The target is the transcription termination/antitermination protein NusG from Eubacteriales.

Target sequence: MDKDSAWYALFVKTGEENKVKERLDFRFGGEPAVMIPKKIIKERKNGVWHRRIRNLFPGYIFIHGVLDEHVYMKLKRVPGLYKLLCTDREPVQIPPREIEVFSHLFDDEDTIQESDILMEGDRIVIVNGPLTSLQGRILKINKRKGRARVLLEFLGEERVIDLGVNIIEPAK

Starting nanobody, numbered sequentially along its chain: EVQLQASGGGLVQAGGSLRLSCAASRSISGFWLLGWYRQAPGKQRELVASIRRGGSTFYPDSVKGRFAISRDNAENTVYLQMNSLKPEDTAVYYCNTRYFDSSQFWGQGTQVTVSS

Here is the predicted structure of the unmutated complex.
């Protein structure tokens, strides 16, 4: 029954991800299931740092299910959906190896939470959080902004993504 | 491997209520999505309720306001409360679990029959 289920990425107009999700849910009755991947990061506005929820991949939403010809034809009519990427007339799946990495990152609310980092001189120790599964992919830590620059593969391309971190104090 | 056992179906008159249960062989607290589906003879299987690990629910318009999904992580059980039942709700009802890595598991179905 689940042999043909897969994850797919839909390309949508940046900023309309929630509207397109709502349309998909209405037109498809919740199957395939729709996910908008998100992250928590700190952003500065008017001199003040705020934690913000941001889309992980702006302009993309994820769907999970069977994407047969009937579903594909209905997708073409959804306002705000630019396209489902196809190769040889078949929708392109998010590669399973990319899904495996993502499976370790998201919390219960499809959001990559901040990680707690302990800094001991030049040494970085990941105390907890999603970065524990990404240690070989961390390019840089920006202490001032509370961000880690990481390398994630998405749809076969390496992408540099900022993820949130908290610098914690060593306990004595 | 997850084994799912759905129960609680039966015959009920229109306007009545039923509560379906789906017991899982292991903890349901780690699943990405839990769902109830139904399939009437000659029709495609359709979602009637789902609940995310974080508690968010979804219902298609055909059952919204009449059906409620819930879960009890301590009992490893998912419930579907069905109220104001209509003959159109007659179907075999299945529970489903999904892990984020694309794996899915289906339970055996339980028959719900709503007489007019």
């Amino acid at each position: 029954m689940d042999k043909d289920s897969a994850w797919y990425a839909l390309f949508v107009k940046t900023g309309e991800e929630n509207k397109v999700k709502e349309r998909l849910d209405f037109r498809f009755g919740g199957e395939p299931a729709v996910m908008i991947p998100k992250k928590i990061i700190k952003e500065r506005k008017n001199g003040v740092w705020h934690r913000r929820i941001r889309n992980l991949f702006p302009g993309y939403i994820f769907i999970h299910g069977v994407l047969d010809e009937h579903v594909y034809m209905k997708l073409k009519r959804v306002p705000g959906l630019y396209k489902l990427l196809c190769t040889d007339r078949e929708p392109v799946q998010i590669p399973p190896r990319e899904i495996e990495v993502f499976s370790h990152l998201f919390d219960d609310e499809d959001t990559i939470q901040e990680s707690d980092i302990l800094m001991e001189g030049d040494r970085i120790v990941i105390v907890n959080g999603p970065l524990t599964s990404l240690q070989g992919r961390i390019l840089k830590i920006n202490k001032r902004k509370g961000r880690a620059r990481v390398l994630l593969e998405f749809l076969g391309e390496e992408r540099v993504i900022d993820l949130g971190v908290n610098i914690i104090e060593p306990a004595k | 491997e997850v084994q799912l056992q759905a129960s609680g179906g039966g015959l009920v008159q229109a306007g009545g209520s039923l509560r379906l249960s789906c017991a899982a062989s292991r903890s349901i607290s780690g699943f990405w999505l839990l769902g109830w589906y139904r399939q009437a003879p000659g029709k495609q299987r359709e979602l009637v309720a789902s609940i995310r690990r974080g508690g968010s629910t979804f219902y298609p318009d055909s059952v919204k306001g009449r059906f409620a999904i819930s879960r009890d992580n301590a009992e490893n059980t998912v419930y579907l409360q069905m109220n104001s039942l209509k003959p159109e709700d007659t179907a075999v009802y299945y529970c489903n679990t999904r892990y984020f890595d694309s794996s899915q598991f289906w339970g055996q179905g339980t028959q719900v029959t709503v007489s007019s």

Every structure and effect on binding here is a computed estimate, not a measurement.

The first mutant, F58Y/S102N, is compared with the starting design, our reference until something beats it. Binder F58 in CDR2 rests against target D25, G29 and G30, while S102 in CDR3 hydrogen-bonds to target W7. Would you rate the pair as positive, negative or null for affinity?

Result: Negative, by prediction. The binder shifts, and Y58 finds no lasting contact. N102 lies against target A6 and its backbone bonds to target H64, but binder Y37 loses its hydrogen bond to target E31. Either replacement could be responsible.

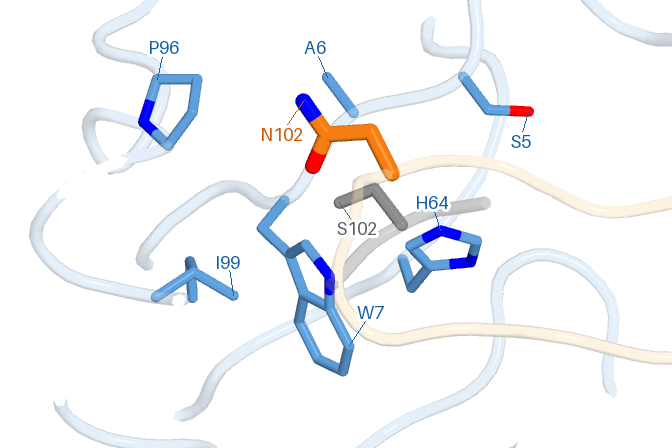
S102N near target A6, W7 and H64, with the old side chain in gray, the new in orange and target residues in blue. Each close-up shows one of several predicted models, with close polar atoms joined by dashes; the text counts only contacts that most of the models share.

Binder G54 in CDR2 only grazes target D108. Does the nanobody bind better with G54T?

Result: No, it is predicted to bind far worse. T54 does pack against D108, so the contacts do not explain the loss. The loop may need glycine's backbone freedom.

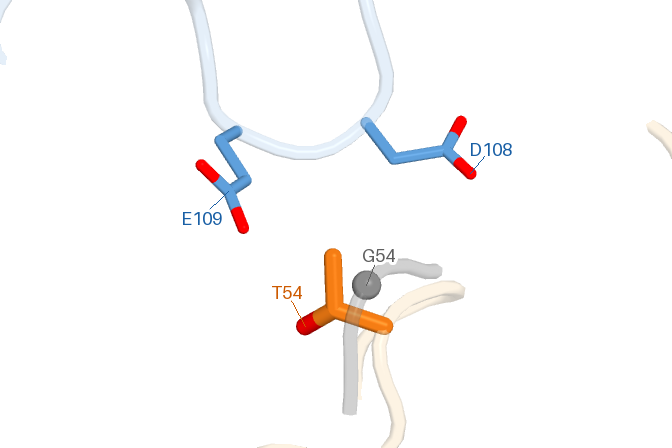
G54T beside target D108 and E109.

F58N puts a small polar side chain where the binder's ring meets target D25, G29 and G30. Is there any binding benefit?

Result: None, it is a large predicted liability. No reliable binding arrangement emerges. The target's glycines expose a flat stretch of backbone, which a nonpolar ring probably covers best.

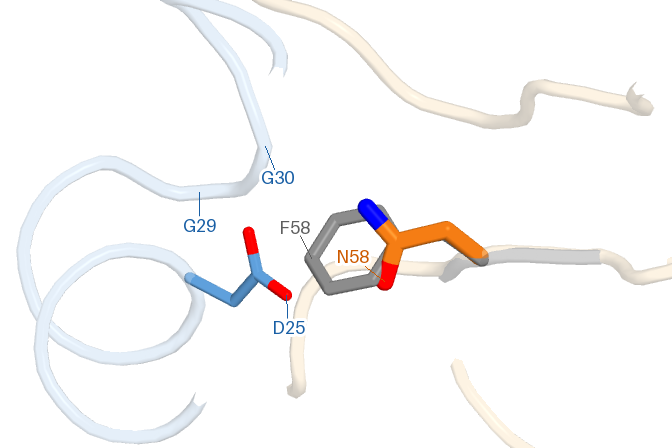
F58N overlaid on the reference pose, with target D25, G29 and G30.

Binder S103 in CDR3 has no stable contact with the target. Is S103N likely to strengthen binding?

Result: No, it probably weakens it greatly. The mutant cannot be placed on the target with confidence. No direct contact accounts for this, though the larger side chain might disturb the loop.

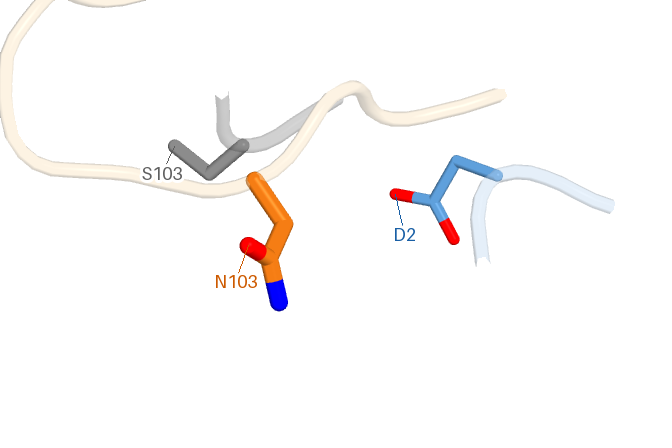
S103N overlaid on the reference pose, near target D2.

Binder S56 in CDR2 holds no steady contact, while S102 hydrogen-bonds to target W7. Is S56R/S102G predicted to be the better binder?

Result: Yes, predicted better, and it becomes the reference. R56 forms a salt bridge with target E109, while G102 only brushes target W7 and H64. Added positive charge beside an acidic loop is a plausible reason, but neither replacement is tested alone.

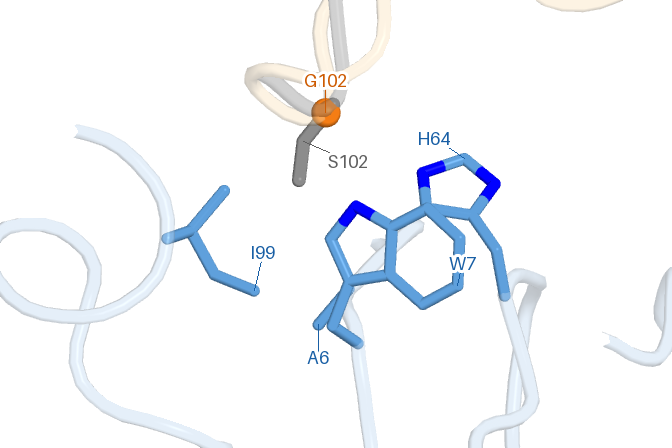
S102G near target A6, W7, H64 and I99.

Binder R98 in CDR3 forms a salt bridge with target E31 and hydrogen-bonds to the side chain and backbone of target H64. Is R98E positive, negative or null for affinity?

Result: Strongly negative, most likely. No dependable complex is predicted. Glutamate would face E31 with a like charge, and it cannot donate arginine's hydrogen bonds.

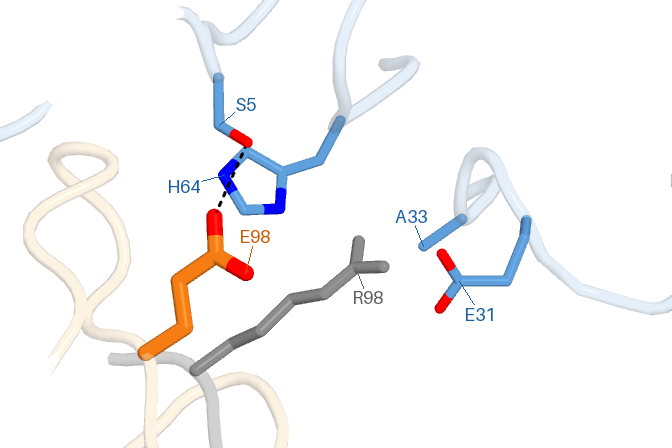
R98E with target S5, E31, A33 and H64.

Binder G30 in CDR1 has no regular partner on the target, and D101 in CDR3 just skims target I99. Does the nanobody bind better with G30D/D101S?

Result: Yes, better in the prediction, so both replacements join the reference. Neither position changes its contacts, though binder W32 gains packing against target H64 and loses a hydrogen bond to target D110. Removing a charge beside nonpolar I99 may help, but the cause is unresolved.

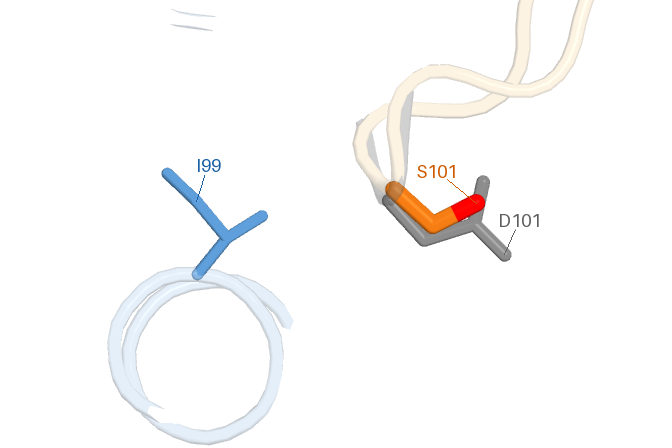
D101S beside target I99.

R98S/F100W alters CDR3 at its closest contacts. Binder R98 engages target E31 and H64, while F100 nestles among target W7, M35, I99, F102, S103 and F106, its backbone bonding to W7. Does binding benefit?

Result: No, the pair is a predicted liability. W100 keeps the same partners, but S98 scarcely reaches H64 and the salt bridge is gone. That loss is the likelier cause, although tryptophan's own effect is not isolated.

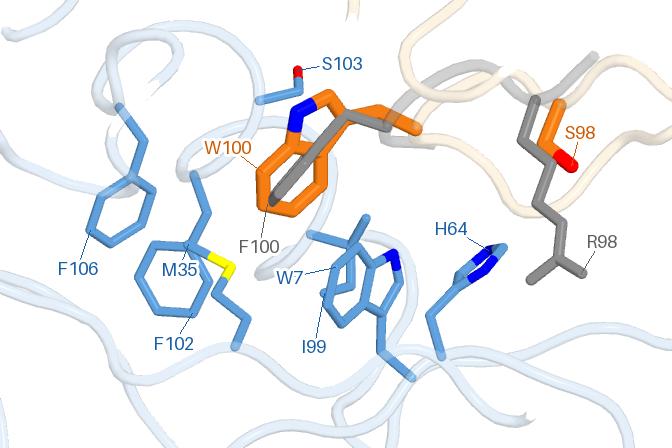
R98S/F100W among target W7, M35, H64, I99, F102 and F106.

Binder D30 makes no persistent contact, and Q104 in CDR3 hydrogen-bonds to target S5. Is D30R/Q104T likely to strengthen binding?

Result: No, it is probably neutral, and the reference stays. R30 also finds no partner, while T104 lightly touches target M1, D2, S5 and H64. Binder W32 trades its H64 packing for the bond to target D110, and the G54 backbone bonds to target D108. These gains may offset the losses.

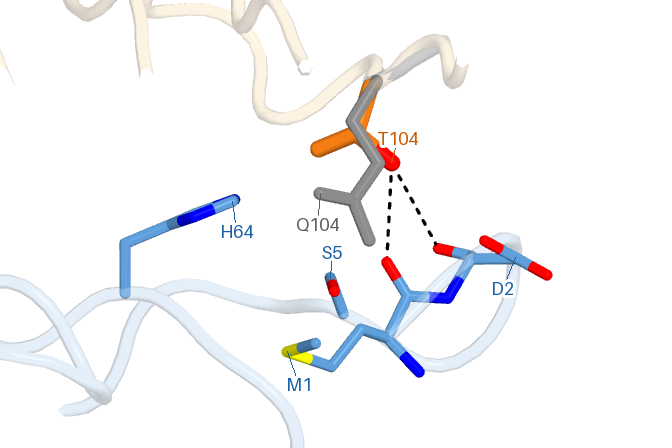
Q104T near target M1, D2, S5 and H64.

Binder F100 fills the largely hydrophobic patch around target W7, and Q104 bonds to target S5. Is F100V/Q104H predicted to be the better binder?

Result: No, predicted far worse, with no trustworthy placement. Valine is probably too short for a patch that accommodates phenylalanine or tryptophan, though the histidine may contribute.

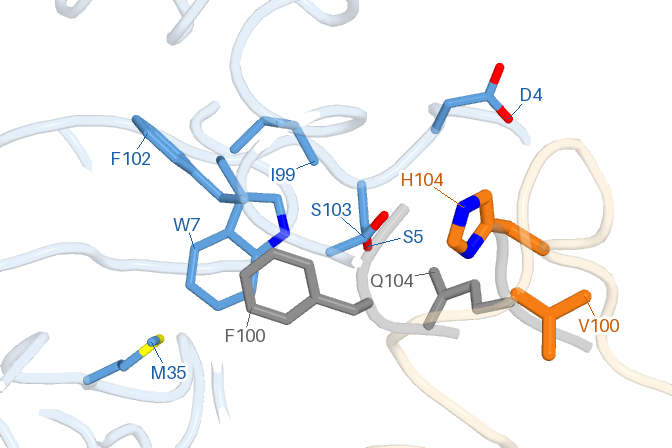
F100V/Q104H overlaid on the reference pose, with target S5, W7, M35, I99 and F102.

Binder W32 in CDR1 lies against target W7, A33, M35 and H64, and R98 holds target E31 and H64. How would you rate W32I/R98L for affinity: positive, negative or null?

Result: Very negative, most likely. The binding geometry becomes uncertain. Isoleucine lacks tryptophan's broad face and leucine offers neither charge nor side-chain hydrogen bonds, so both may cost something.

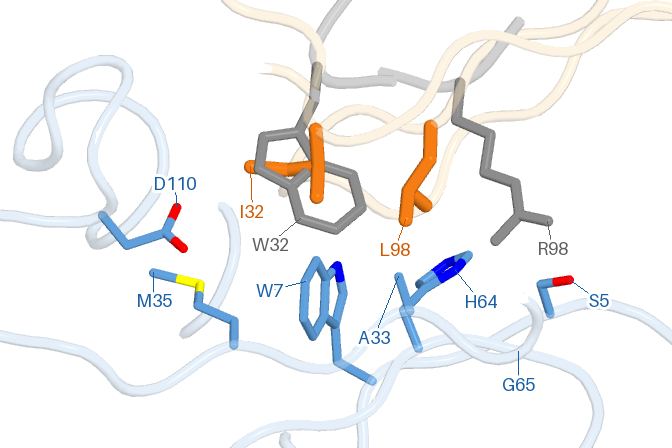
W32I/R98L with target W7, A33, M35, H64 and D110.

Binder S103 still has no firm contact with the target. Does the nanobody bind better with S103A?

Result: Yes, it is predicted to bind better and becomes the reference. A103 only grazes target D4, which hardly explains the gain. Given the asparagine result, a small nonpolar side chain may simply suit the loop.

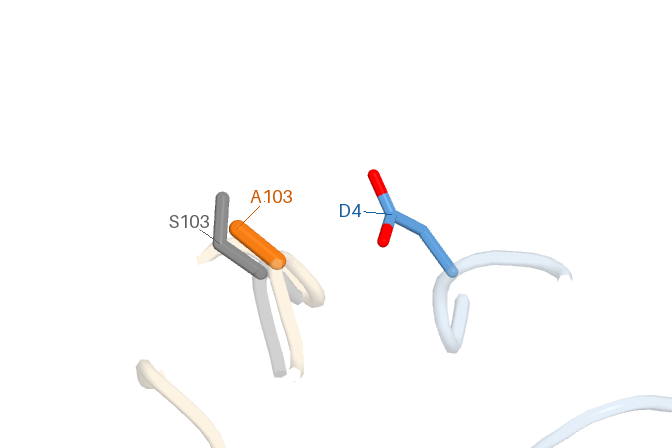
S103A beside target D4.

Binder R98 now bonds to and packs against target S5 as well as H64, and still pairs with E31. Binder S101 lightly touches target S5, H64 and I99. Any binding benefit from R98T/S101D?

Result: None, the predicted harm is large and no convincing complex forms. Threonine cannot reproduce arginine's reach or charge, and aspartate undoes part of an earlier favorable pair. Their shares cannot be separated.

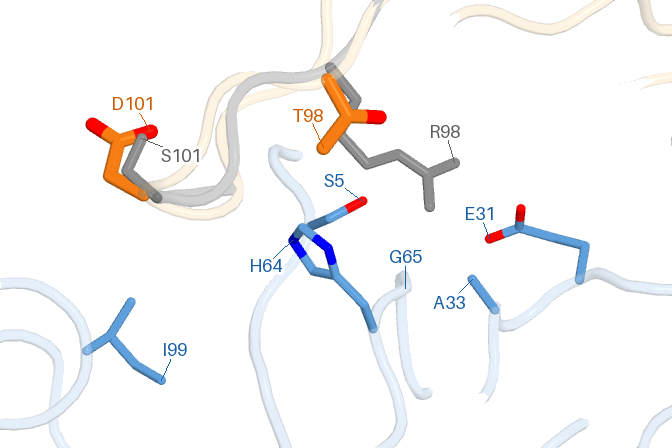
R98T/S101D overlaid on the reference pose, with target S5, E31, H64 and I99.

R98Q puts a neutral, polar side chain where the binder's arginine meets target S5, E31 and H64. Is it likely to strengthen binding?

Result: No, it probably weakens it. Q98 hydrogen-bonds to S5 and H64 but has no salt bridge to E31, and binder R53 stops packing against target D108. Hydrogen bonds alone apparently cannot replace arginine's charge and length.

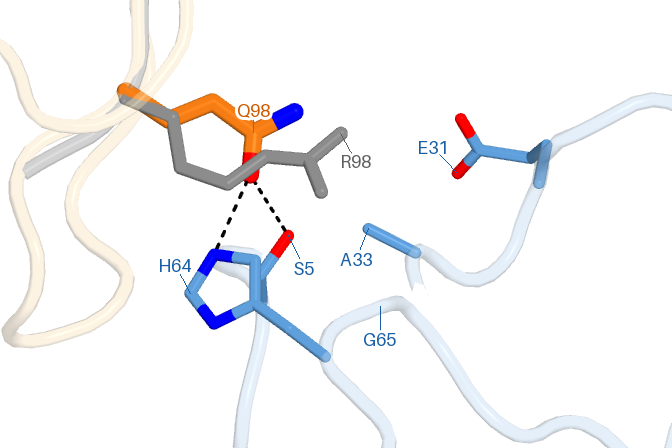
R98Q with target S5, E31 and H64.

Next to binder R98, with its links to target S5, E31 and H64, binder Y99 makes only faint contact with H64. Is R98E/Y99D predicted to be the better binder?

Result: No, predicted far worse, with no settled position on the target. R98E alone was already very damaging, presumably through repulsion from E31, so little can be concluded about Y99D.

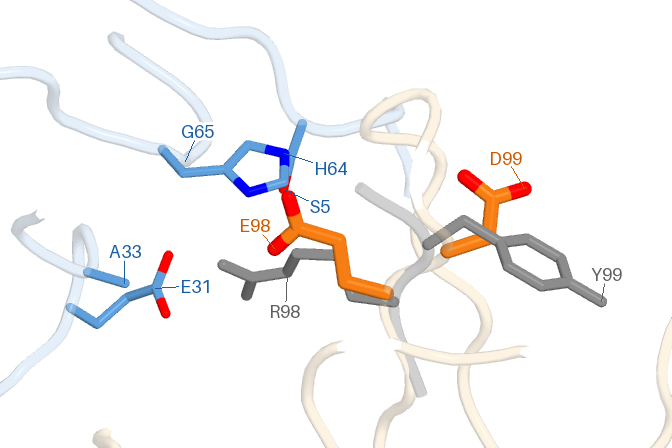
R98E/Y99D overlaid on the reference pose, with target S5, E31 and H64.

The best design overall carries G30D/S56R/D101S/S102G/S103A. It has a confidently modelled interface and is predicted to bind far better than the starting nanobody.

Final sequence: EVQLQASGGGLVQAGGSLRLSCAASRSISDFWLLGWYRQAPGKQRELVASIRRGGRTFYPDSVKGRFAISRDNAENTVYLQMNSLKPEDTAVYYCNTRYFSGAQFWGQGTQVTVSS

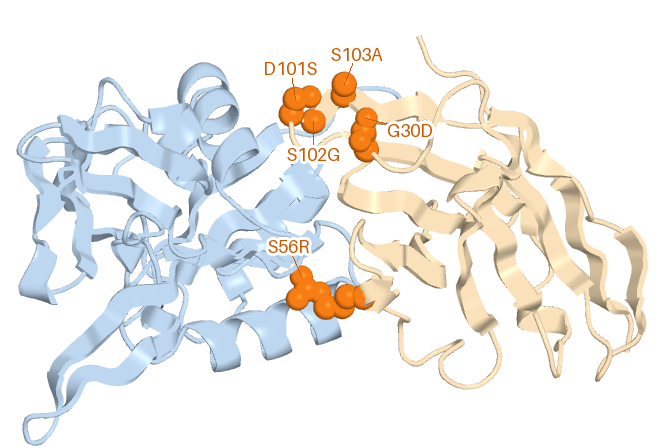
The whole final complex, with the target in pale blue, the binder in pale orange and side chains that differ from the start as orange spheres.

Against this target, the predictions favor large aromatic side chains on the binder: W32 against target W7, A33 and H64, F100 among target W7, I99 and F102, and F58 over target G29 and G30. They also favor positive charge facing the target's acids. Binder R98 pairs with target E31, supported by Y37, and every mutant that replaces it fares worse. Binder R52, R53 and R56 meet the acidic stretch from target D108 to D110.

Small residues are favored at binder positions 101 to 103, where G102 and the neighboring Q104 hydrogen-bond to the backbone of the target's N-terminus. The predictions argue against shrinking the aromatic side chains, removing or reversing the charge at binder position 98, and adding bulk at binder positions 54 or 103.